# A nanobody against an Embleya RelE/ParE family toxin

The surface covered by this nanobody spans several strands, the side of a helix and the largely nonpolar C-terminal tail of its target, a type II toxin-antitoxin system RelE/ParE family toxin from Embleya. All structures and outcomes described here are computed predictions that have not been verified by measurement.

Target sequence: MARYRVQFTDSAENNIAKLPATRQRQIKSAADSALGSDPYGNGSSSVRGNRDRRDVTLANAILTYEVSPNVVVVTVVQVVAPFG

Starting nanobody: QVQLVESGGGLVQPGGSLRLSCAASGFSFDDYEYLILGWFRQAPGQGLEAVAAIVASKTRGYYADSVKGRFTISRDNSKNTLYLQMNSLRAEDTAVYYCAAAKDAVKFTESDVNYWGQGTLVTVSS

Computed backbone of the complex, before any changes:
Amino acid sequence: MARYRVQFTDSAENNIAKLPATRQRQIKSAADSALGSDPYGNGSSSVRGNRDRRDVTLANAILTYEVSPNVVVVTVVQVVAPFG
Amino acid sequence: QVQLVESGGGLVQPGGSLRLSCAASGFSFDDYEYLILGWFRQAPGQGLEAVAAIVASKTRGYYADSVKGRFTISRDNSKNTLYLQMNSLRAEDTAVYYCAAAKDAVKFTESDVNYWGQGTLVTVSS
């Protein structure tokens, strides 16, 4: 499976920026590793039947992301970390 | 009018268990994609502490370190109700427990909360 480039929307970056710096690094590292390797795995679920819009829990945070397989990119659109 | 109404508080001995419920009205847990539901507590002379949280569309609970392994948060969207199962209770768990809802939030902090319950008292004492 090709390795995906993982990027974040401005909105997702704004979500992450509300967290402590250590958590920001953990979440970005986990996203790059897990979603870069397999954007359809990691226990992720499709959102409303759209295979390419998914939720996953990584580093104790919920990430919502879109997969663009034609250009081999994952775009994280939202991050929620209830306890930081 | 949005309402959150807690129940299930009371007096319990150390090591005991209680189950808190929070019934929501005026909105549905299903109405929001990114609704964080949870519990805060306030012990006498202390500030508010976030205890447990859950995203309304998900099953995984998130917990303060002080309660991990002892408390379990859950929700039943068909009943529009949030639960907190509290096991192995300790004197330091004595507090007023507040149900809370935060819409479109990234974290579950006091400033993120849109709706508060009125609180239910939990007393852990011999």

Numbering is sequential along each chain, without an antibody scheme, and residues belong to the binder unless marked as the target's. Each variant is made from the baseline, the best design so far, and its replacements are carried forward only if it improves on that design.

## CDR1, CDR2 and the helix-facing part of CDR3

The first variant combines Y34H in CDR1 with K107G in CDR3. Y34 rests against target Q78, and K107 against target K18 and L19. The result is a large decline in predicted binding. No reliable bound arrangement emerges, though glycine plausibly costs both side-chain contact and loop rigidity.

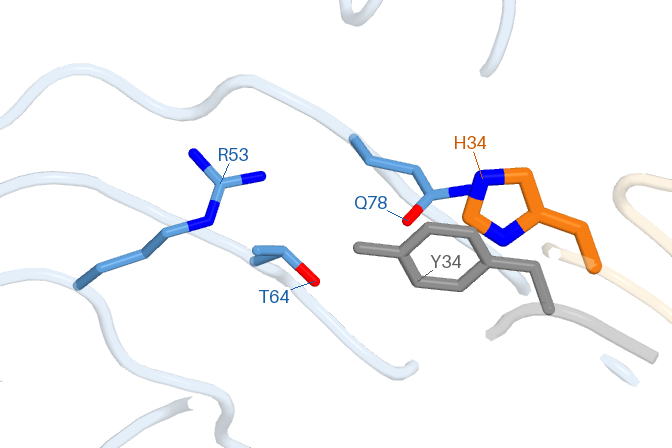
Y34H beside target R53, T64 and Q78, with the old side chain gray, the new one orange and target residues blue. These views use one predicted model apiece and draw its polar contacts as dashes; only those that persist from model to model count as bonds in the text.

K107L replaces the same lysine, while T109L changes a residue with no lasting target contact. Calculations indicate that the pair favors complex formation, and it becomes the baseline. L107 lies against target L19, L109 remains unengaged, and F108 gains contact with target F83. A better nonpolar match at 107 is the likely explanation, although neither replacement is tested alone.

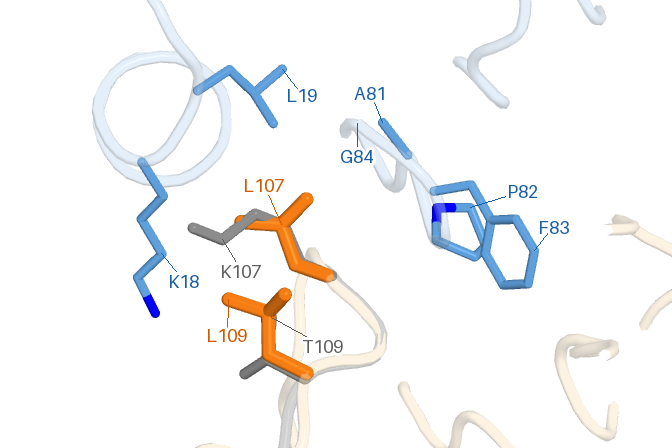
K107L and T109L with target K18, L19 and A81 to G84.

Y62I removes a CDR2 ring touching target I62, P82 and F83, and L107W enlarges the leucine beside target L19. Set against the baseline, this variant is a weaker predicted binder. Both positions keep their partners and R60 gains hydrogen bonds, but K58 loses its salt bridge to target D55 and F108 leaves target F83. These losses may outweigh the gains.

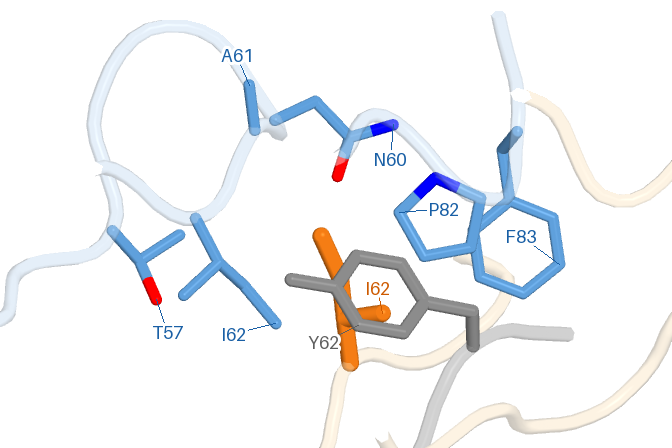
Y62I among target N60, I62, P82 and F83.

I36V shortens the side chain against target V80. It comes with V106L, where valine touches target N15, K18 and L19 and shares a backbone hydrogen bond with target A81, and with L107D, beside target L19. Introducing all three sharply decreases predicted affinity. The complex cannot be placed reliably; a charge beside nonpolar target L19 is one possible cause.

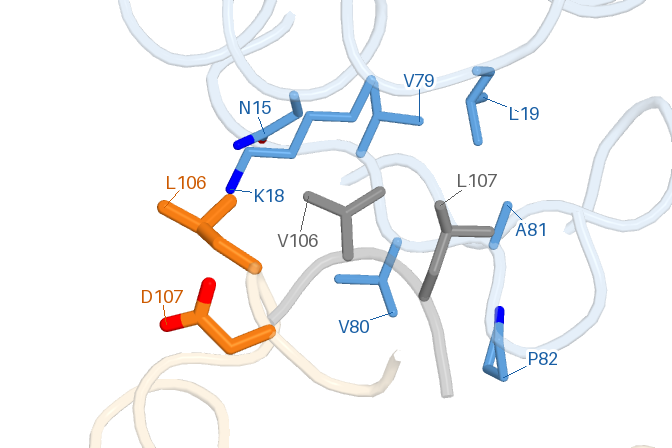
V106L and L107D laid onto the earlier pose, near target N15, K18, L19 and A81.

R60Q alters the arginine resting on target T57, and L107N makes the partner of target L19 polar. With these comes a steep fall in modelled binding. Q60 only grazes target T57, N107 hydrogen-bonds to the backbone of target A81, and F108 loses target F83. The new bond seems a poor substitute for leucine's nonpolar contact.

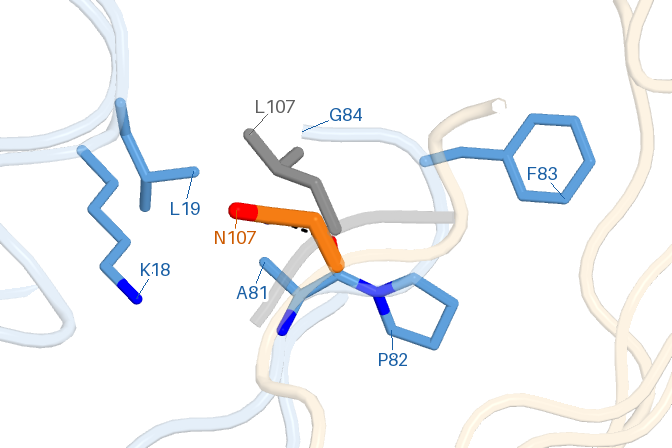
L107N with target K18, L19 and A81 to G84.

## CDR3 along the tail and helix

L107I reshapes the side chain at target L19. F108G removes a ring that lies against target P82 and F83, at a position whose backbone hydrogen-bonds to that proline. The pair is calculated to strongly disfavor complex formation. Both new residues merely brush the tail and the backbone bond disappears, suggesting that these side chains help hold the loop in register.

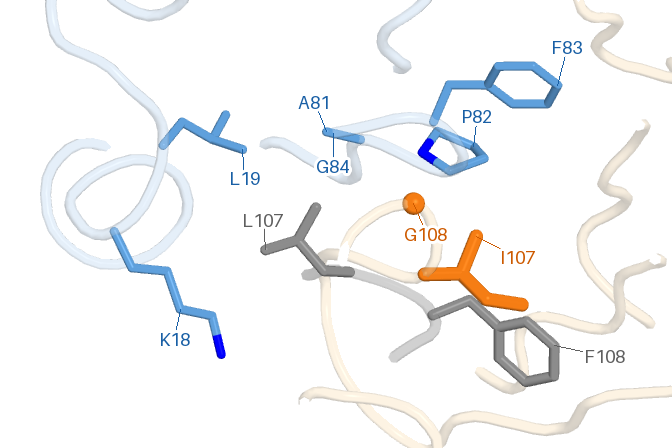
L107I and F108G with target L19, A81, P82 and F83.

F108L exchanges that same ring for an aliphatic group, alongside A102L and N114D at positions without persistent target contact. This variant is expected to bind more weakly than the baseline. L108 keeps the backbone bond and touches target F83 but no longer nestles against target P82. An aromatic face may suit the proline better, though the other replacements could contribute.

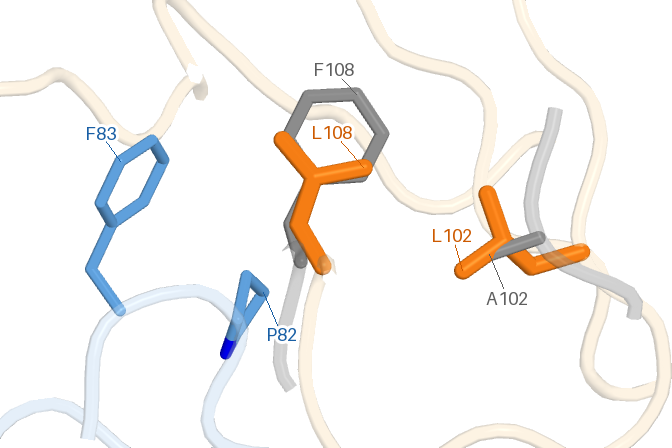
F108L and A102L with target P82 and F83.

V106M lengthens the valine touching target N15, K18 and L19, while L107T shortens its neighbor at target L19. Together they greatly reduce computed affinity. M106 retains target N15 and the backbone bond, but T107 makes only glancing contact, I36 loses target V80, and F108 loses target F83. The nonpolar fit appears to loosen across the interface.

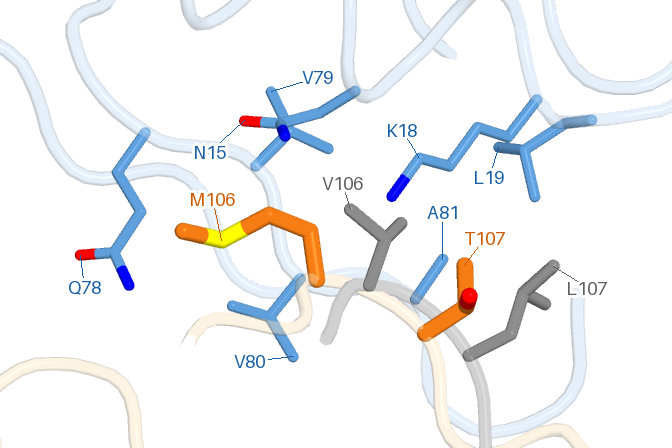
V106M and L107T near target N15, K18, L19 and V80.

Y34H, at target Q78, now accompanies V106S, at the valine facing the target helix. The outcome is a decline in predicted binding. H34 hydrogen-bonds to target T64 and Q78, while S106 keeps its backbone bond but gives up target K18 and L19. Serine is probably too small and polar to stand in for valine.

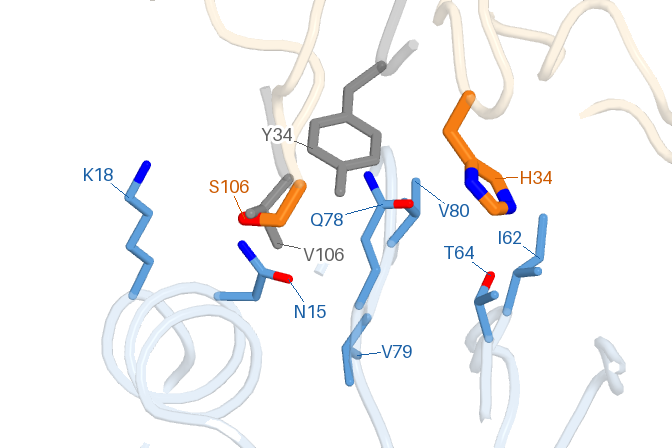
V106S and Y34H with target N15, K18, T64 and Q78.

## The strand face and its borders

Y34W and I36Y enlarge the residues at target Q78 and V80, respectively, and K58R changes the lysine that touches target I62 and pairs with target D55. In the calculations, this combination strongly disfavors the complex. W34 hydrogen-bonds to target Q78, Y36 reaches target P82, and R58 preserves the salt bridge. Although R58 lacks contact with target I62 and F108 loses target F83, the contacts do not readily explain so large a drop.

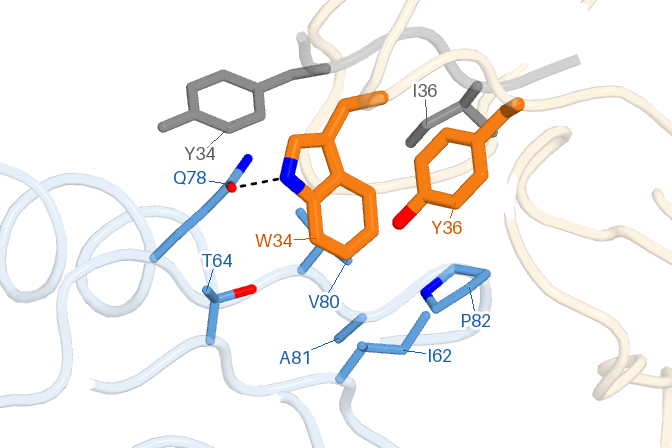
Y34W and I36Y near target Q78, V80 and P82.

R60Q, at target T57, returns with D104N, whose aspartate only skims target K18. The variant is a stronger predicted binder, and both replacements join the baseline. Q60 hydrogen-bonds to target T57, N104 has no stable partner, and I36 gains target P82. Either the new bond or a subtle resettling of CDR3 could be responsible.

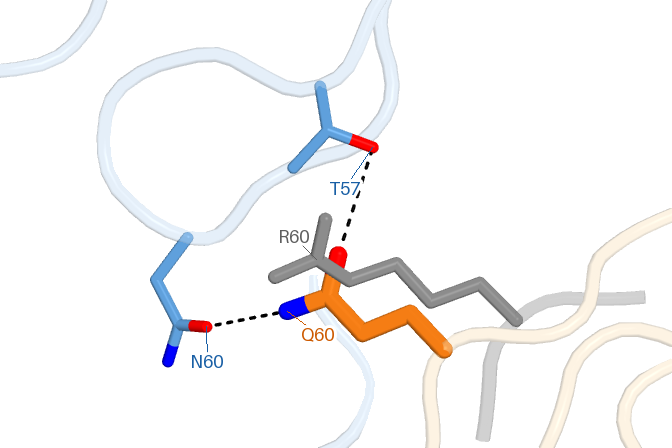
R60Q beside target T57 and N60.

K58G removes the side chain that meets target D55 and I62, and A105S adds a hydroxyl to a residue just brushing target V80. Introducing them greatly lowers expected affinity. S105 remains marginal and G58 scarcely reaches target D55, so the missing salt bridge is the likeliest cause.

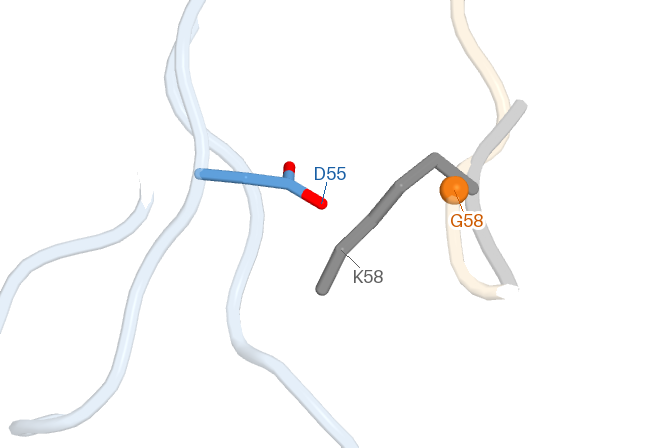
K58G beside target D55, with the old binder laid onto the new pose.

A105F and V106F place rings where alanine grazes target V80 and valine touches target N15 and K18. What follows is a large loss of modelled binding. No dependable complex is obtained; adjacent rings may be too bulky where the two backbones approach.

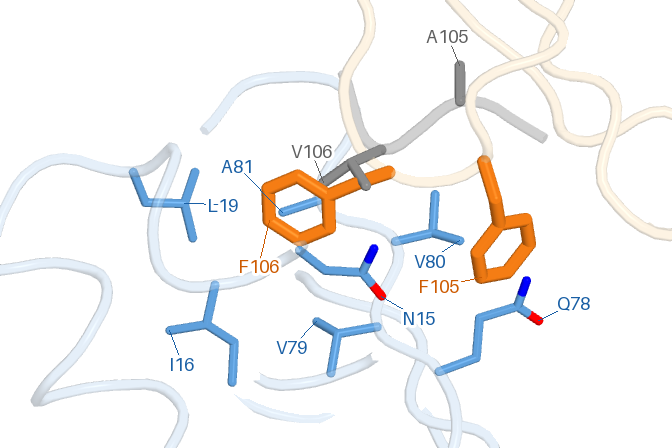
V106F and A105F with target N15, L19, V80 and A81.

Q60R restores arginine in place of the glutamine bonded to target T57, while A102L changes a noncontacting residue. The calculated effect is roughly neutral, so the baseline stays. R60 hydrogen-bonds to target N60 instead, and A50 loses target F83. Position 60 apparently accepts either residue, which cautions against crediting glutamine alone for the earlier gain.

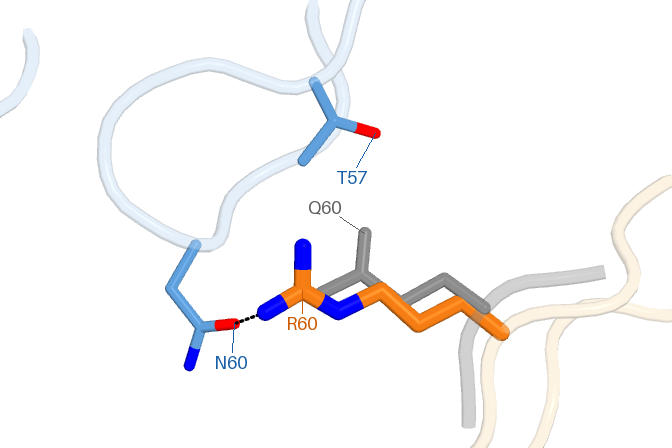
Q60R beside target T57 and N60.

## Around the target's proline and phenylalanine

I36L reshapes the residue against target V80 and P82, and A53L enlarges the alanine against target F83. Relative to the baseline, the variant is predicted to bind far more weakly. Its placement is uncertain, but leucine at 53 may take up room needed by the target's ring.

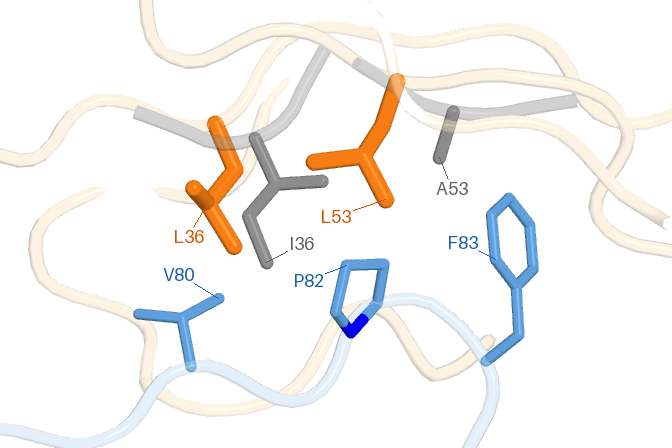
A53L and I36L with target V80, P82 and F83.

Q60S shortens the hydrogen-bond partner of target T57, and F108T replaces the ring against target P82 and F83. These replacements markedly decrease computed affinity. There is no trustworthy arrangement to inspect, although the result agrees with the earlier variants lacking F108.

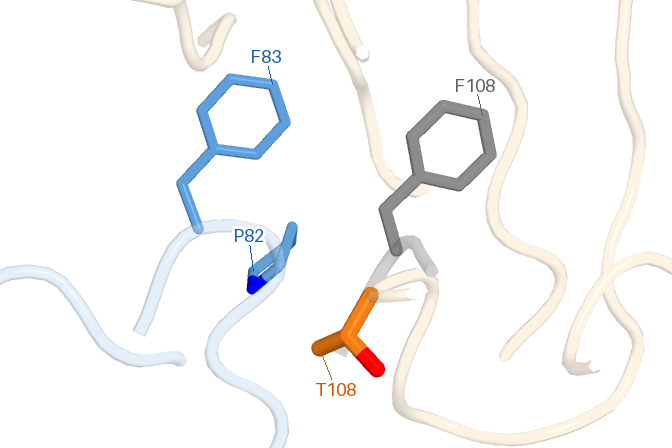
F108T laid onto the earlier pose, beside target P82 and F83.

## CDR1 and CDR2 across the strands

E33Y replaces a glutamate that forms salt bridges with target R48 and R53, while A102L and E110P alter positions without sustained contact. The three bring an improvement in predicted binding and enter the baseline. Y33 lies against target V47 and R48, and L107 gains target K18, while Q60 loses its bond to target T57. The ring's broad contact may outweigh the lost salt bridges, but L102 and P110, though still unengaged, could help by shaping CDR3.

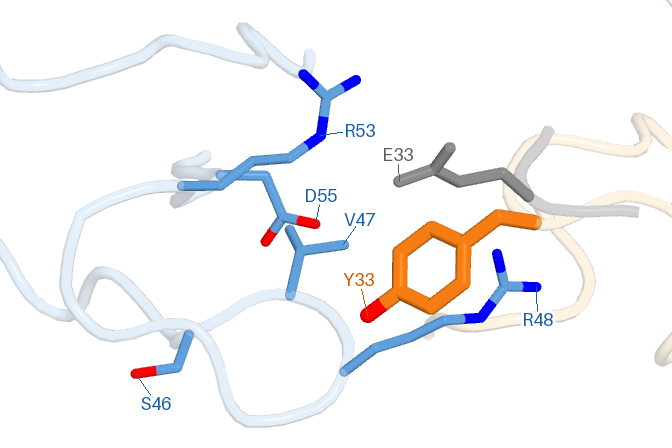
E33Y near target V47, R48 and R53.

A53Q, K58Y and L107V change, respectively, the contact with target F83, the salt bridge to target D55, and the contact with target K18 and L19. Calculations indicate that the set strongly disfavors association. With no credible bound geometry, crowding at 53 and loss of charge at 58 remain conjectures.

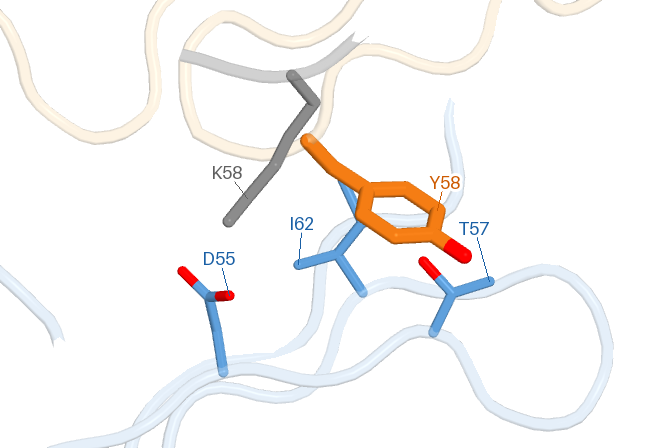
K58Y laid onto the earlier pose, near target D55, T57 and I62.

Y34G removes a tyrosine that now hydrogen-bonds to target D55 and T64 and touches target Q78, while F108L changes the ring at target P82 and F83. This variant is a weaker predicted binder than the baseline. L108 keeps its partners, whereas G34 hardly reaches target Q78, pointing to the missing tyrosine as a probable contributor.

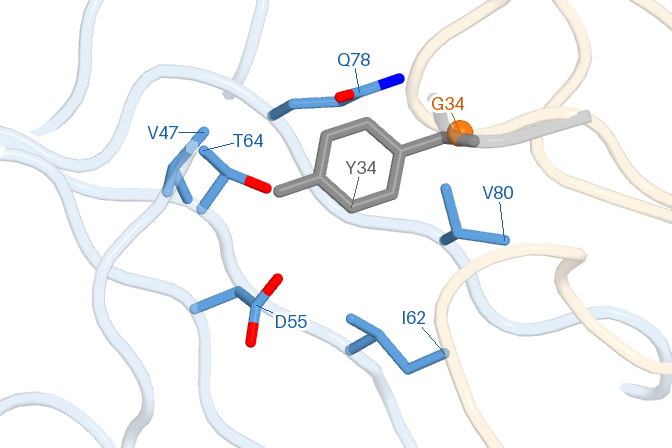
Y34G with target D55, T64 and Q78.

## The whole interface

The best design carries E33Y, R60Q, A102L, D104N, K107L, T109L and E110P. It is predicted to bind far better than the starting nanobody, and its interface is modelled with confidence.

Final nanobody: QVQLVESGGGLVQPGGSLRLSCAASGFSFDDYYYLILGWFRQAPGQGLEAVAAIVASKTQGYYADSVKGRFTISRDNSKNTLYLQMNSLRAEDTAVYYCAALKNAVLFLPSDVNYWGQGTLVTVSS

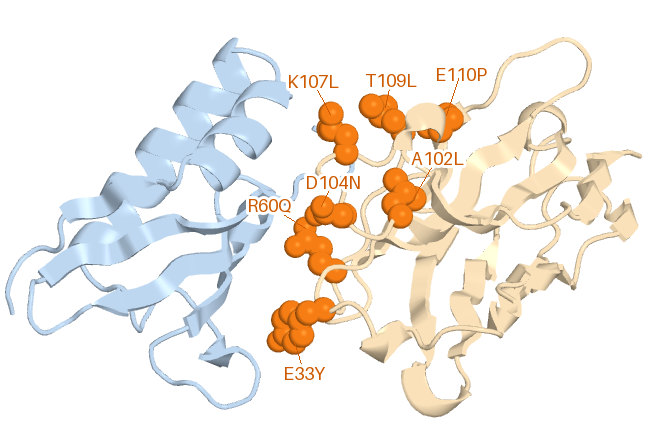
The final complex, with the target pale blue, the binder pale orange and side chains that differ from the start as orange spheres.

Because every variant combines replacements, preferences at single positions are inferences. The predictions favor a closely fitted nonpolar CDR3, with V106 and L107 against target N15, K18 and L19, aromatic F108 against the tail, and backbone hydrogen bonds to target A81 and P82. Branched I36, small A53 and aromatic Y62 complete the tail's surroundings. Across the strands, they favor tyrosines at 33 and 34 and a lysine at 58 paired with target D55, while position 60 accepts glutamine or arginine. They argue against added bulk at 36, 53 or 106, small polar residues at 106 or 107, and stripping away the side chains at 34, 58 or 108. Extra hydrogen bonds do not appear to compensate for disturbing the nonpolar fit around the tail.